# Editing a minibinder against a Sel1 repeat protein

The target was a Sel1 repeat family protein from Flavobacterium pectinovorum.

Target sequence: MNTYKETRGILLMLYSEVELSEEKKLTFYNEYIYKIRKLAYSGNTDAQYDLAQHYEDIGFLGDPNPCFNNSKRFYWYLKAAKNNNGAAYNNLADLTERGDGCEMDLNKALDYYKKSMELGDALGKKNYKKMLRDLNKGGIYNAL

Starting binder, 64 residues: MKTEEEIEKMLESAERAYKFLMKEYKKAKKKGYSNRAEFLARLLSDAIELIEELEAQLEEVRKQ

Predicted complex (target, then binder):
Amino acid sequence: MNTYKETRGILLMLYSEVELSEEKKLTFYNEYIYKIRKLAYSGNTDAQYDLAQHYEDIGFLGDPNPCFNNSKRFYWYLKAAKNNNGAAYNNLADLTERGDGCEMDLNKALDYYKKSMELGDALGKKNYKKMLRDLNKGGIYNAL
Amino acid sequence: MKTEEEIEKMLESAERAYKFLMKEYKKAKKKGYSNRAEFLARLLSDAIELIEELEAQLEEVRKQ
């Protein structure tokens, strides 16, 4: 059936137990991410997005992430985005706008936000419109 | 086949996860942690889906 959905269930179990030790939480998380990696490398778009999230600056417990890796999160967001993940395009746009893990490029960031919106991502739509407003206020159309 | 008791335990577990995740989601939104809020929102969606499925299973089992 849907192996990705089952794998998400492992992550959800981590949050269902009120008295799990950090060791047990890490055990659940490591099982989750082990399976996510296999799915992501096999081309599963949702798993590619999850793997990008694994490399984000805030970890699964809400603390700074010891696995944070700017280049790897950019890589996996790009993989997911190319497989039509709208949320991945939004996050890719944010990284590109700030030059995190890539060269800063406002035109490319705007295009990525637009693609995110076109794929139905609500946050992408919001950010695209905000960036357009900010560019119009500054009178900066050279970025086209 | 899952028993009524097994389904009830799973439902309690899923509801605890939802409650905890909702608190964390509200904190992340308040602090402006967009990626953290997104991560938690997707988990909240998973929790809701699981709860709805378990409630349907529980209703089915209780008819028998």

All structures, and all judgments of whether binding rose, fell or held steady, were computed rather than measured.

## 1. F39V and D46W

With F39V and D46W, the binder was predicted to hold the target more loosely than the starting design, which served as the baseline. In the binder's second helix, Phe39 had rested against the target's Leu11 and Phe60, whereas the smaller valine only grazed its Gln53. Trp46 lay against the target's Arg8, Leu12 and Asp50 but lacked the aspartate's salt bridge to Arg8. Either loss could have mattered.

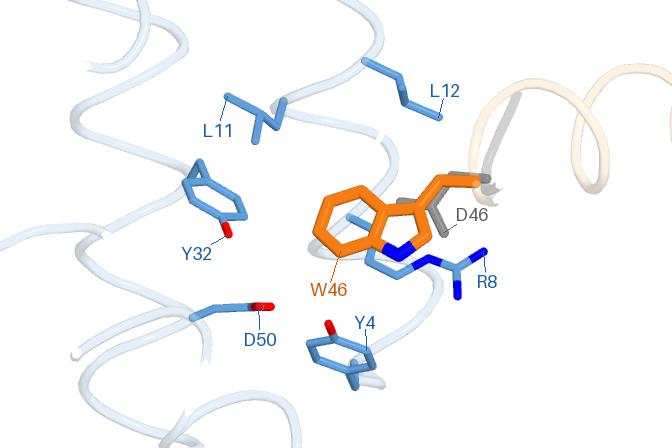
D46W near the target's Arg8, Leu12 and Asp50, with the old side chain gray, the new one orange and target residues blue. Each close-up shows one of several predicted models, with close polar atoms joined by dashes; the description keeps to bonds found in a majority of the models.

## 2. R16K and L50W

Introducing R16K and L50W lowered the predicted affinity. Arg16, in the binder's first helix, had hydrogen-bonded to the backbone of the target's Ser16 and leaned on its Val18; the shorter lysine only brushed Ser16. Trp50, in the second helix, covered the target's Leu12 better than leucine had, but the binder's Ala47 lost that same contact.

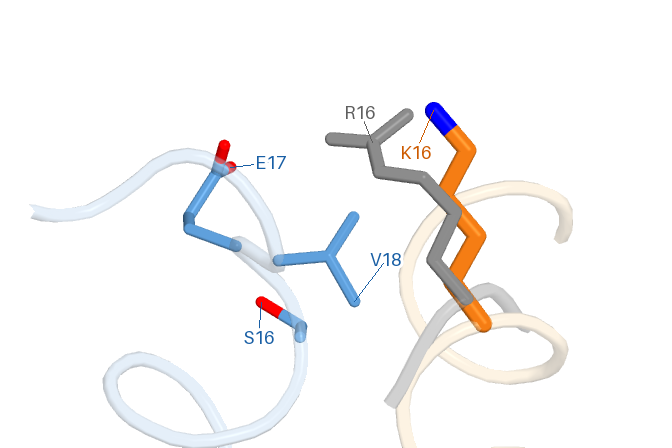
R16K beside the target's Ser16, Glu17 and Val18.

## 3. E38G and L43M

E38G and L43M appeared to impair binding in the prediction. Glycine removed the side chain that had hydrogen-bonded to the target's Tyr49 and Asn91, and it also tends to destabilize helices. Met43 kept leucine's contacts with the target's Leu11, Leu12 and Tyr15 and added Arg8, making glycine the likelier culprit.

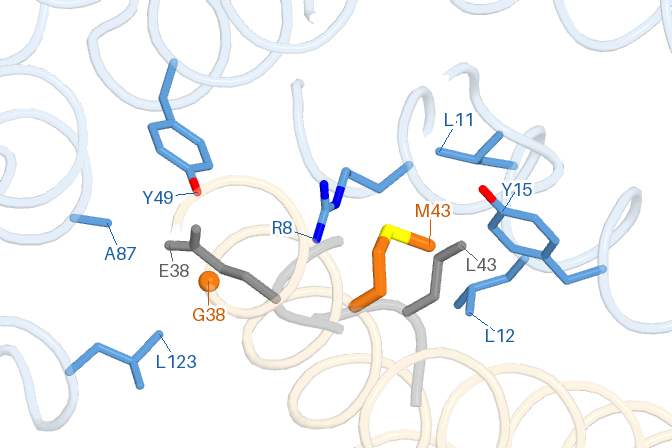
L43M and E38G with the target's Leu11, Leu12, Tyr15 and Tyr49.

## 4. L43I and E49Y

The variant with L43I and E49Y was predicted to bind about as tightly as the baseline, which stayed in place. Isoleucine occupied the same hydrophobic patch as leucine. Tyr49 gave up glutamate's salt bridge to the target's Lys5 and found no lasting partner, while the binder's Arg42 gained contact with the target's Arg8. That bridge was perhaps dispensable, or its loss offset.

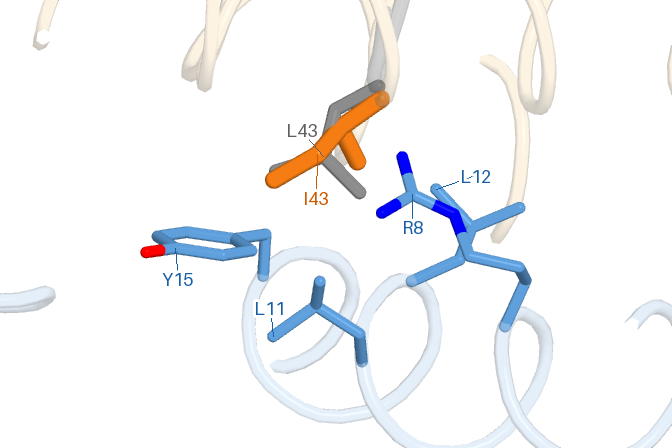
L43I against the target's Leu11, Leu12 and Tyr15.

## 5. R16K and A47D

Introducing R16K and A47D decreased the computed affinity. Lys16 touched the target's Ser16 but again lacked arginine's backbone hydrogen bond. Asp47 sat against the target's Leu12 as alanine had, probably an unfavorable setting for a charge that prefers water.

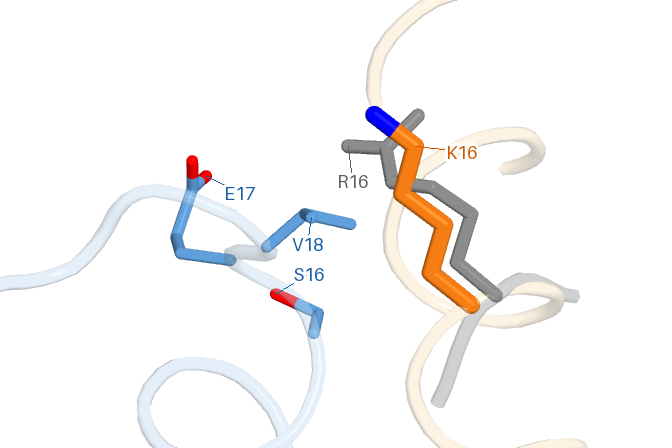
R16K near the target's Ser16 and Val18.

## 6. F20N and R36E

F20N and R36E were predicted to improve binding, and this variant became the baseline. In the first helix, Phe20 had lain against the target's Tyr15; asparagine instead hydrogen-bonded to that residue's backbone. Arg36 had bonded to the backbone of the target's Gly59 and Phe60, while Glu36 had no stable partner. Elsewhere, the binder's Tyr33 gained a hydrogen bond to the target's Asp63 and its Phe39 reached the target's Tyr32. These gains may have outweighed the losses, though neither edit could be credited alone.

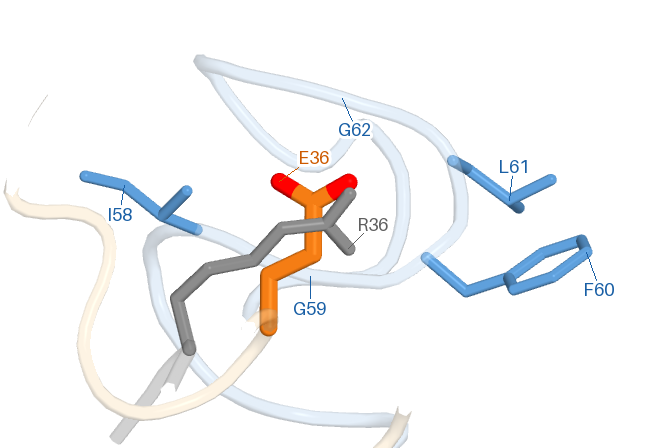
R36E beside the target's Gly59, Phe60 and Gly62.

## 7. F39Y and L40Y

The binder carrying F39Y and L40Y was modelled as looser than the new baseline. Tyr39 kept the target's Leu11 and traded contact with its Tyr32 for a hydrogen bond to Tyr15, a residue that Tyr40 also met more fully than leucine had. However, the binder's loop residue Tyr33 lost the target's Ile58 and Asp63, so local gains may have cost contacts farther away.

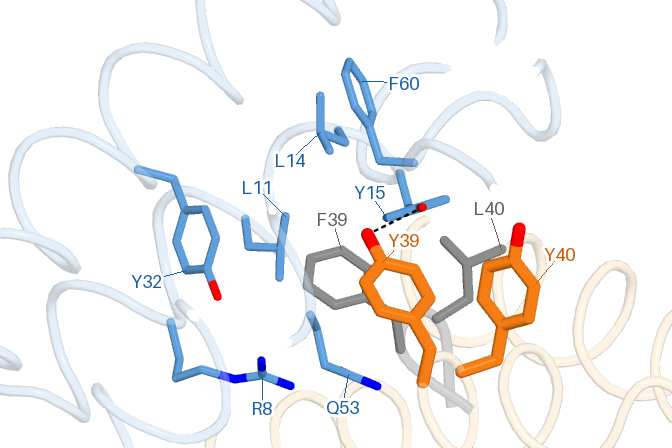
F39Y and L40Y around the target's Leu11, Tyr15 and Tyr32.

## 8. Y33N and F39Y

Introducing Y33N and F39Y sharply reduced the predicted affinity. Asn33 scarcely reached the target's Ile58 and lost tyrosine's hydrogen bond to Asp63, suggesting that this loop position needed a longer side chain. Tyr39 retained the target's Leu11 but not its Tyr32.

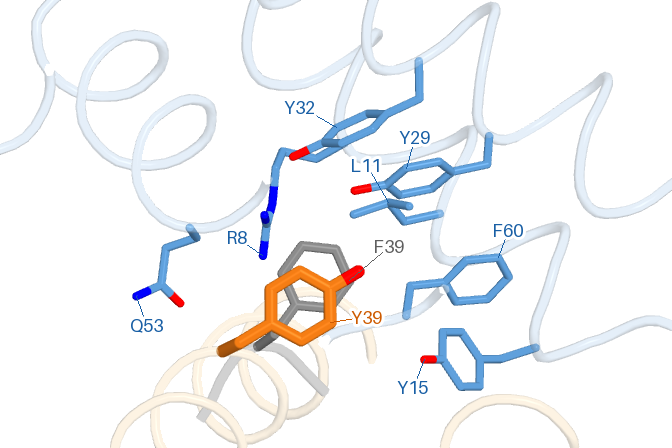
F39Y near the target's Leu11 and Tyr32.

## 9. S13T and F39Y

S13T and F39Y appeared to strengthen binding in the model, and both passed into the baseline. Thr13, like serine, only skimmed the target's Ser16. Tyr39 now left the target's Leu11 and Tyr32 to lie against its Tyr49 and Gln53. Nearby, the binder's Ser34 reached the target's Leu123, and its Asn35 exchanged a hydrogen bond to the target's Glu56 for one to Asn90. Since F39Y had also appeared in poorer variants, any benefit probably depended on this different seating, which the contacts of Thr13 did not explain.

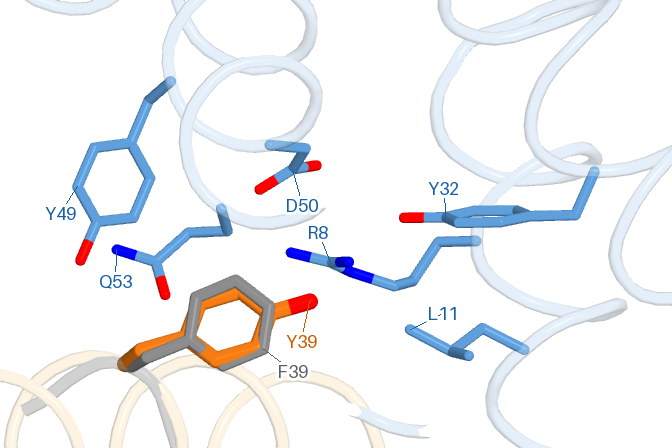
F39Y among the target's Leu11, Tyr32, Tyr49 and Gln53, with the old binder laid onto the new pose.

## 10. N35K and E38S

With N35K and E38S, the binder was predicted to be far looser than the baseline. Asn35, whose amide can both donate and accept hydrogen bonds, had engaged the target's Asn90, Asn91 and Asp94. Lysine instead formed salt bridges with the target's Glu56 and Asp57, close to the like-charged Arg73. Ser38 lost glutamate's contacts with the target's Ala87 and Leu123. The new bridges apparently could not replace the abandoned site.

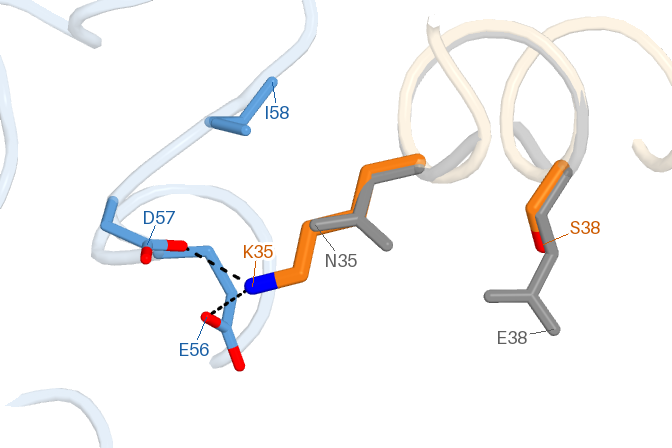
N35K and E38S with the target's Glu56, Asp57 and Ile58, the old binder laid onto the new pose.

## 11. D46Q and A47R

Introducing D46Q and A47R greatly decreased the predicted affinity, and the binder could not be placed reliably. Asp46 had paired with the target's Arg8, and Ala47 had sat just at its Leu12. Removing a negative charge while adding a bulky positive one near Arg8 may have been the problem, but there were no trustworthy new contacts to check.

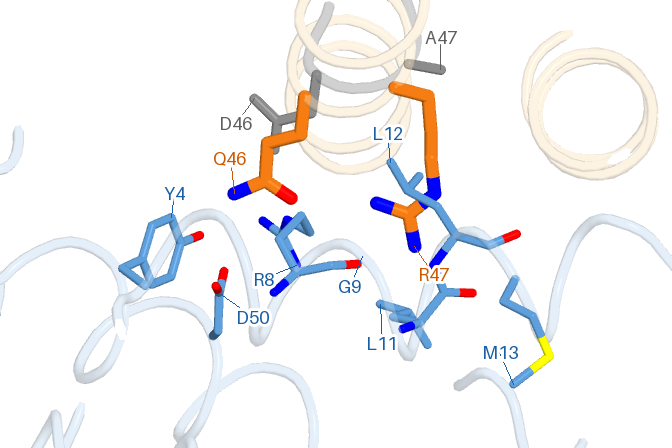
D46Q and A47R near the target's Arg8 and Leu12, with the variant laid onto the earlier design's pose.

## 12. N35L and D46W

N35L and D46W were predicted to impair binding severely. Leu35 still touched the target's Asn91 and Asp94, but its hydrocarbon side chain could not hydrogen-bond to them. Trp46 again lay on the target's Arg8 and Leu12 without a salt bridge. Filling space was seemingly a poor substitute for polar pairing.

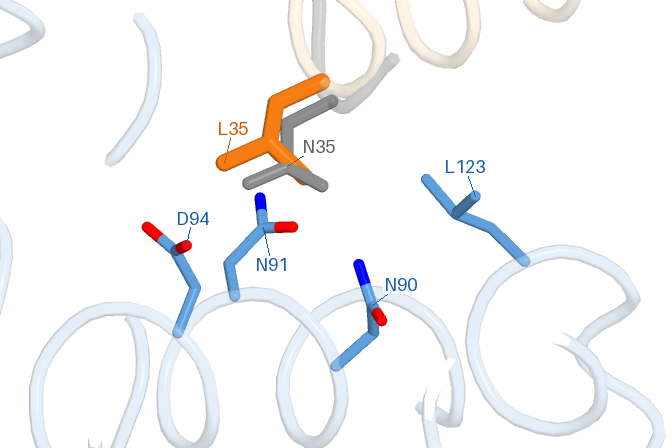
N35L beside the target's Asn90, Asn91 and Asp94.

## 13. R16Y and E36K

The variant with R16Y and E36K was predicted to bind far more loosely, with no dependable binding arrangement. Tyrosine replaced the arginine that bonded to the backbone of the target's Ser16, and lysine reversed a charge at the fringe of its Ile58. The starting design had accommodated a positive residue at 36, which tentatively pointed to R16Y.

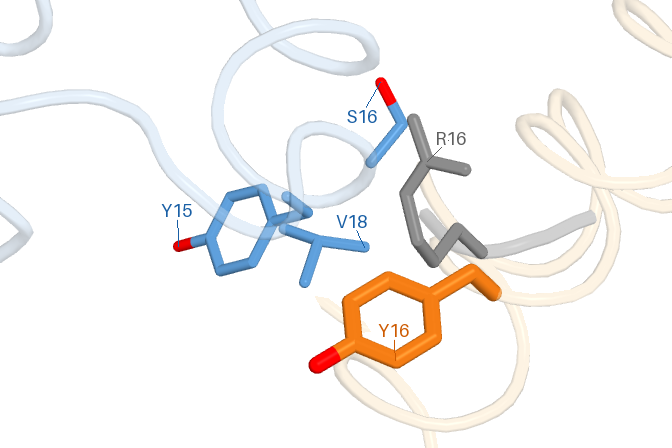
R16Y with the target's Tyr15, Ser16 and Val18.

## 14. Y33F and Y39E

Introducing Y33F and Y39E caused a large drop in computed affinity. Phe33 lost tyrosine's hold on the target's Ile58, and Glu39 touched the target's Phe60 rather than its Tyr49 and Gln53. The binder also lost its contact with the target's Leu123 through Ser34 and its bond to Asn90 through Asn35, suggesting a wider slippage.

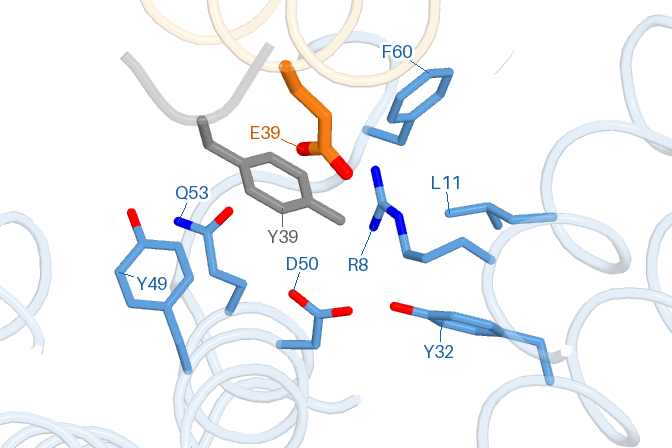
Y39E among the target's Tyr49, Gln53 and Phe60.

## 15. E24D and Y39S

E24D and Y39S appeared to weaken modelled binding greatly. Binder position 24 was marginal to the target's Tyr15 with either acid, whereas Ser39 only grazed the target's Arg8 and Gln53 and no longer reached its Tyr49. The contacts with the target's Leu123 and Asn90 were again disrupted, so the ring at 39 may have helped position its neighbors.

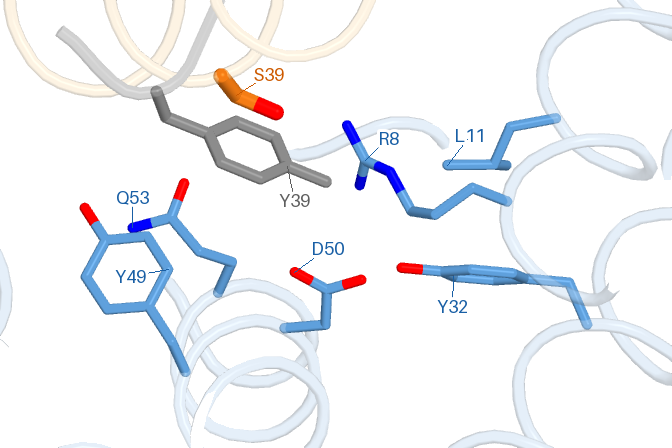
Y39S near the target's Arg8, Tyr49 and Gln53.

## 16. T13Q and R16L

The binder with T13Q and R16L was predicted to be much looser than the baseline. Gln13 remained peripheral to the target's Ser16. Leu16 rested on that serine but could not bond to its backbone, a plausible cost given that every variant replacing the binder's Arg16 had fared worse.

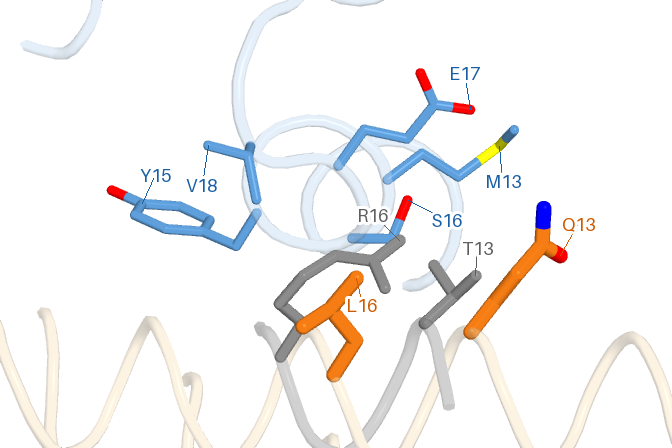
R16L and T13Q around the target's Ser16, Glu17 and Val18.

## 17. E38Q and D46H

Introducing E38Q and D46H increased the predicted affinity, and both edits were kept. Glu38 had sat near the target's like-charged Asp121; neutral glutamine hydrogen-bonded to it and stayed against Leu123. His46 replaced the salt bridge to the target's Arg8 with hydrogen bonds to its Tyr4 and Arg8, while the binder's Glu49 took up a bridge to Arg8. Relieved repulsion and new polar pairing could both have helped.

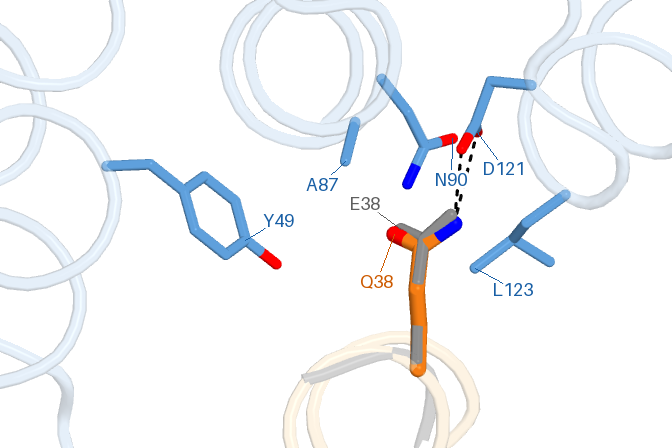
E38Q beside the target's Asp121 and Leu123.

## The best design and what the target favors

Variant 17 was the best design, carrying S13T, F20N, R36E, E38Q, F39Y and D46H. It was predicted to bind far better than the start, with a confidently modelled interface.

Final binder: MKTEEEIEKMLETAERAYKNLMKEYKKAKKKGYSNEAQYLARLLSHAIELIEELEAQLEEVRKQ

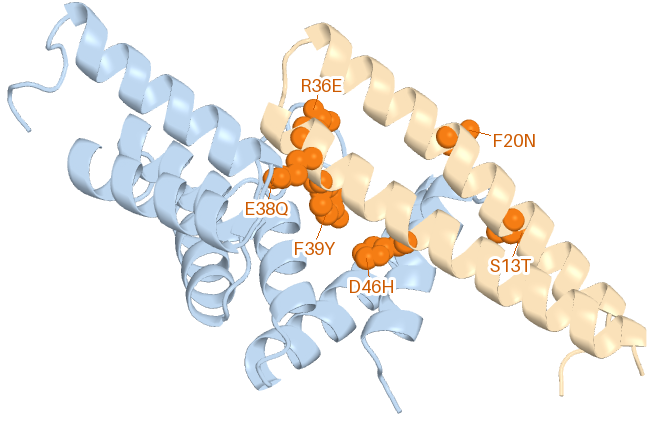
The final complex, with the target pale blue, the binder pale orange and side chains that differ from the start as orange spheres.

Along the binder's first helix, the predictions favored Arg16 and Asn20 bonding to the backbone of the target's Ser16 and Tyr15, with Ala17 and Leu21 against the Tyr15 patch. In the loop, they favored Tyr33 against the target's Ile58.

In the second helix, they favored neutral amides at 35 and 38, facing the target's Asn90, Asn91, Asp94 and Asp121, and a tyrosine at 39 seated on its Tyr49 and Gln53. Position 43 suited an aliphatic residue over the target's Leu11 and Tyr15, and position 46 a hydrogen-bonding partner for its Arg8, with histidine in the best design. The binder's Arg42, never edited, formed salt bridges with the target's Asp46 and Asp50, while its Glu49 and Glu53 paired with the target's Arg8 and Lys5.

The predictions disfavored variants that replaced Arg16, Tyr33 or Asn35, shrank 38 or 39, put tryptophan at 46, or placed a charge at 47. Because edits always came in pairs, these preferences remained inferences about individual positions.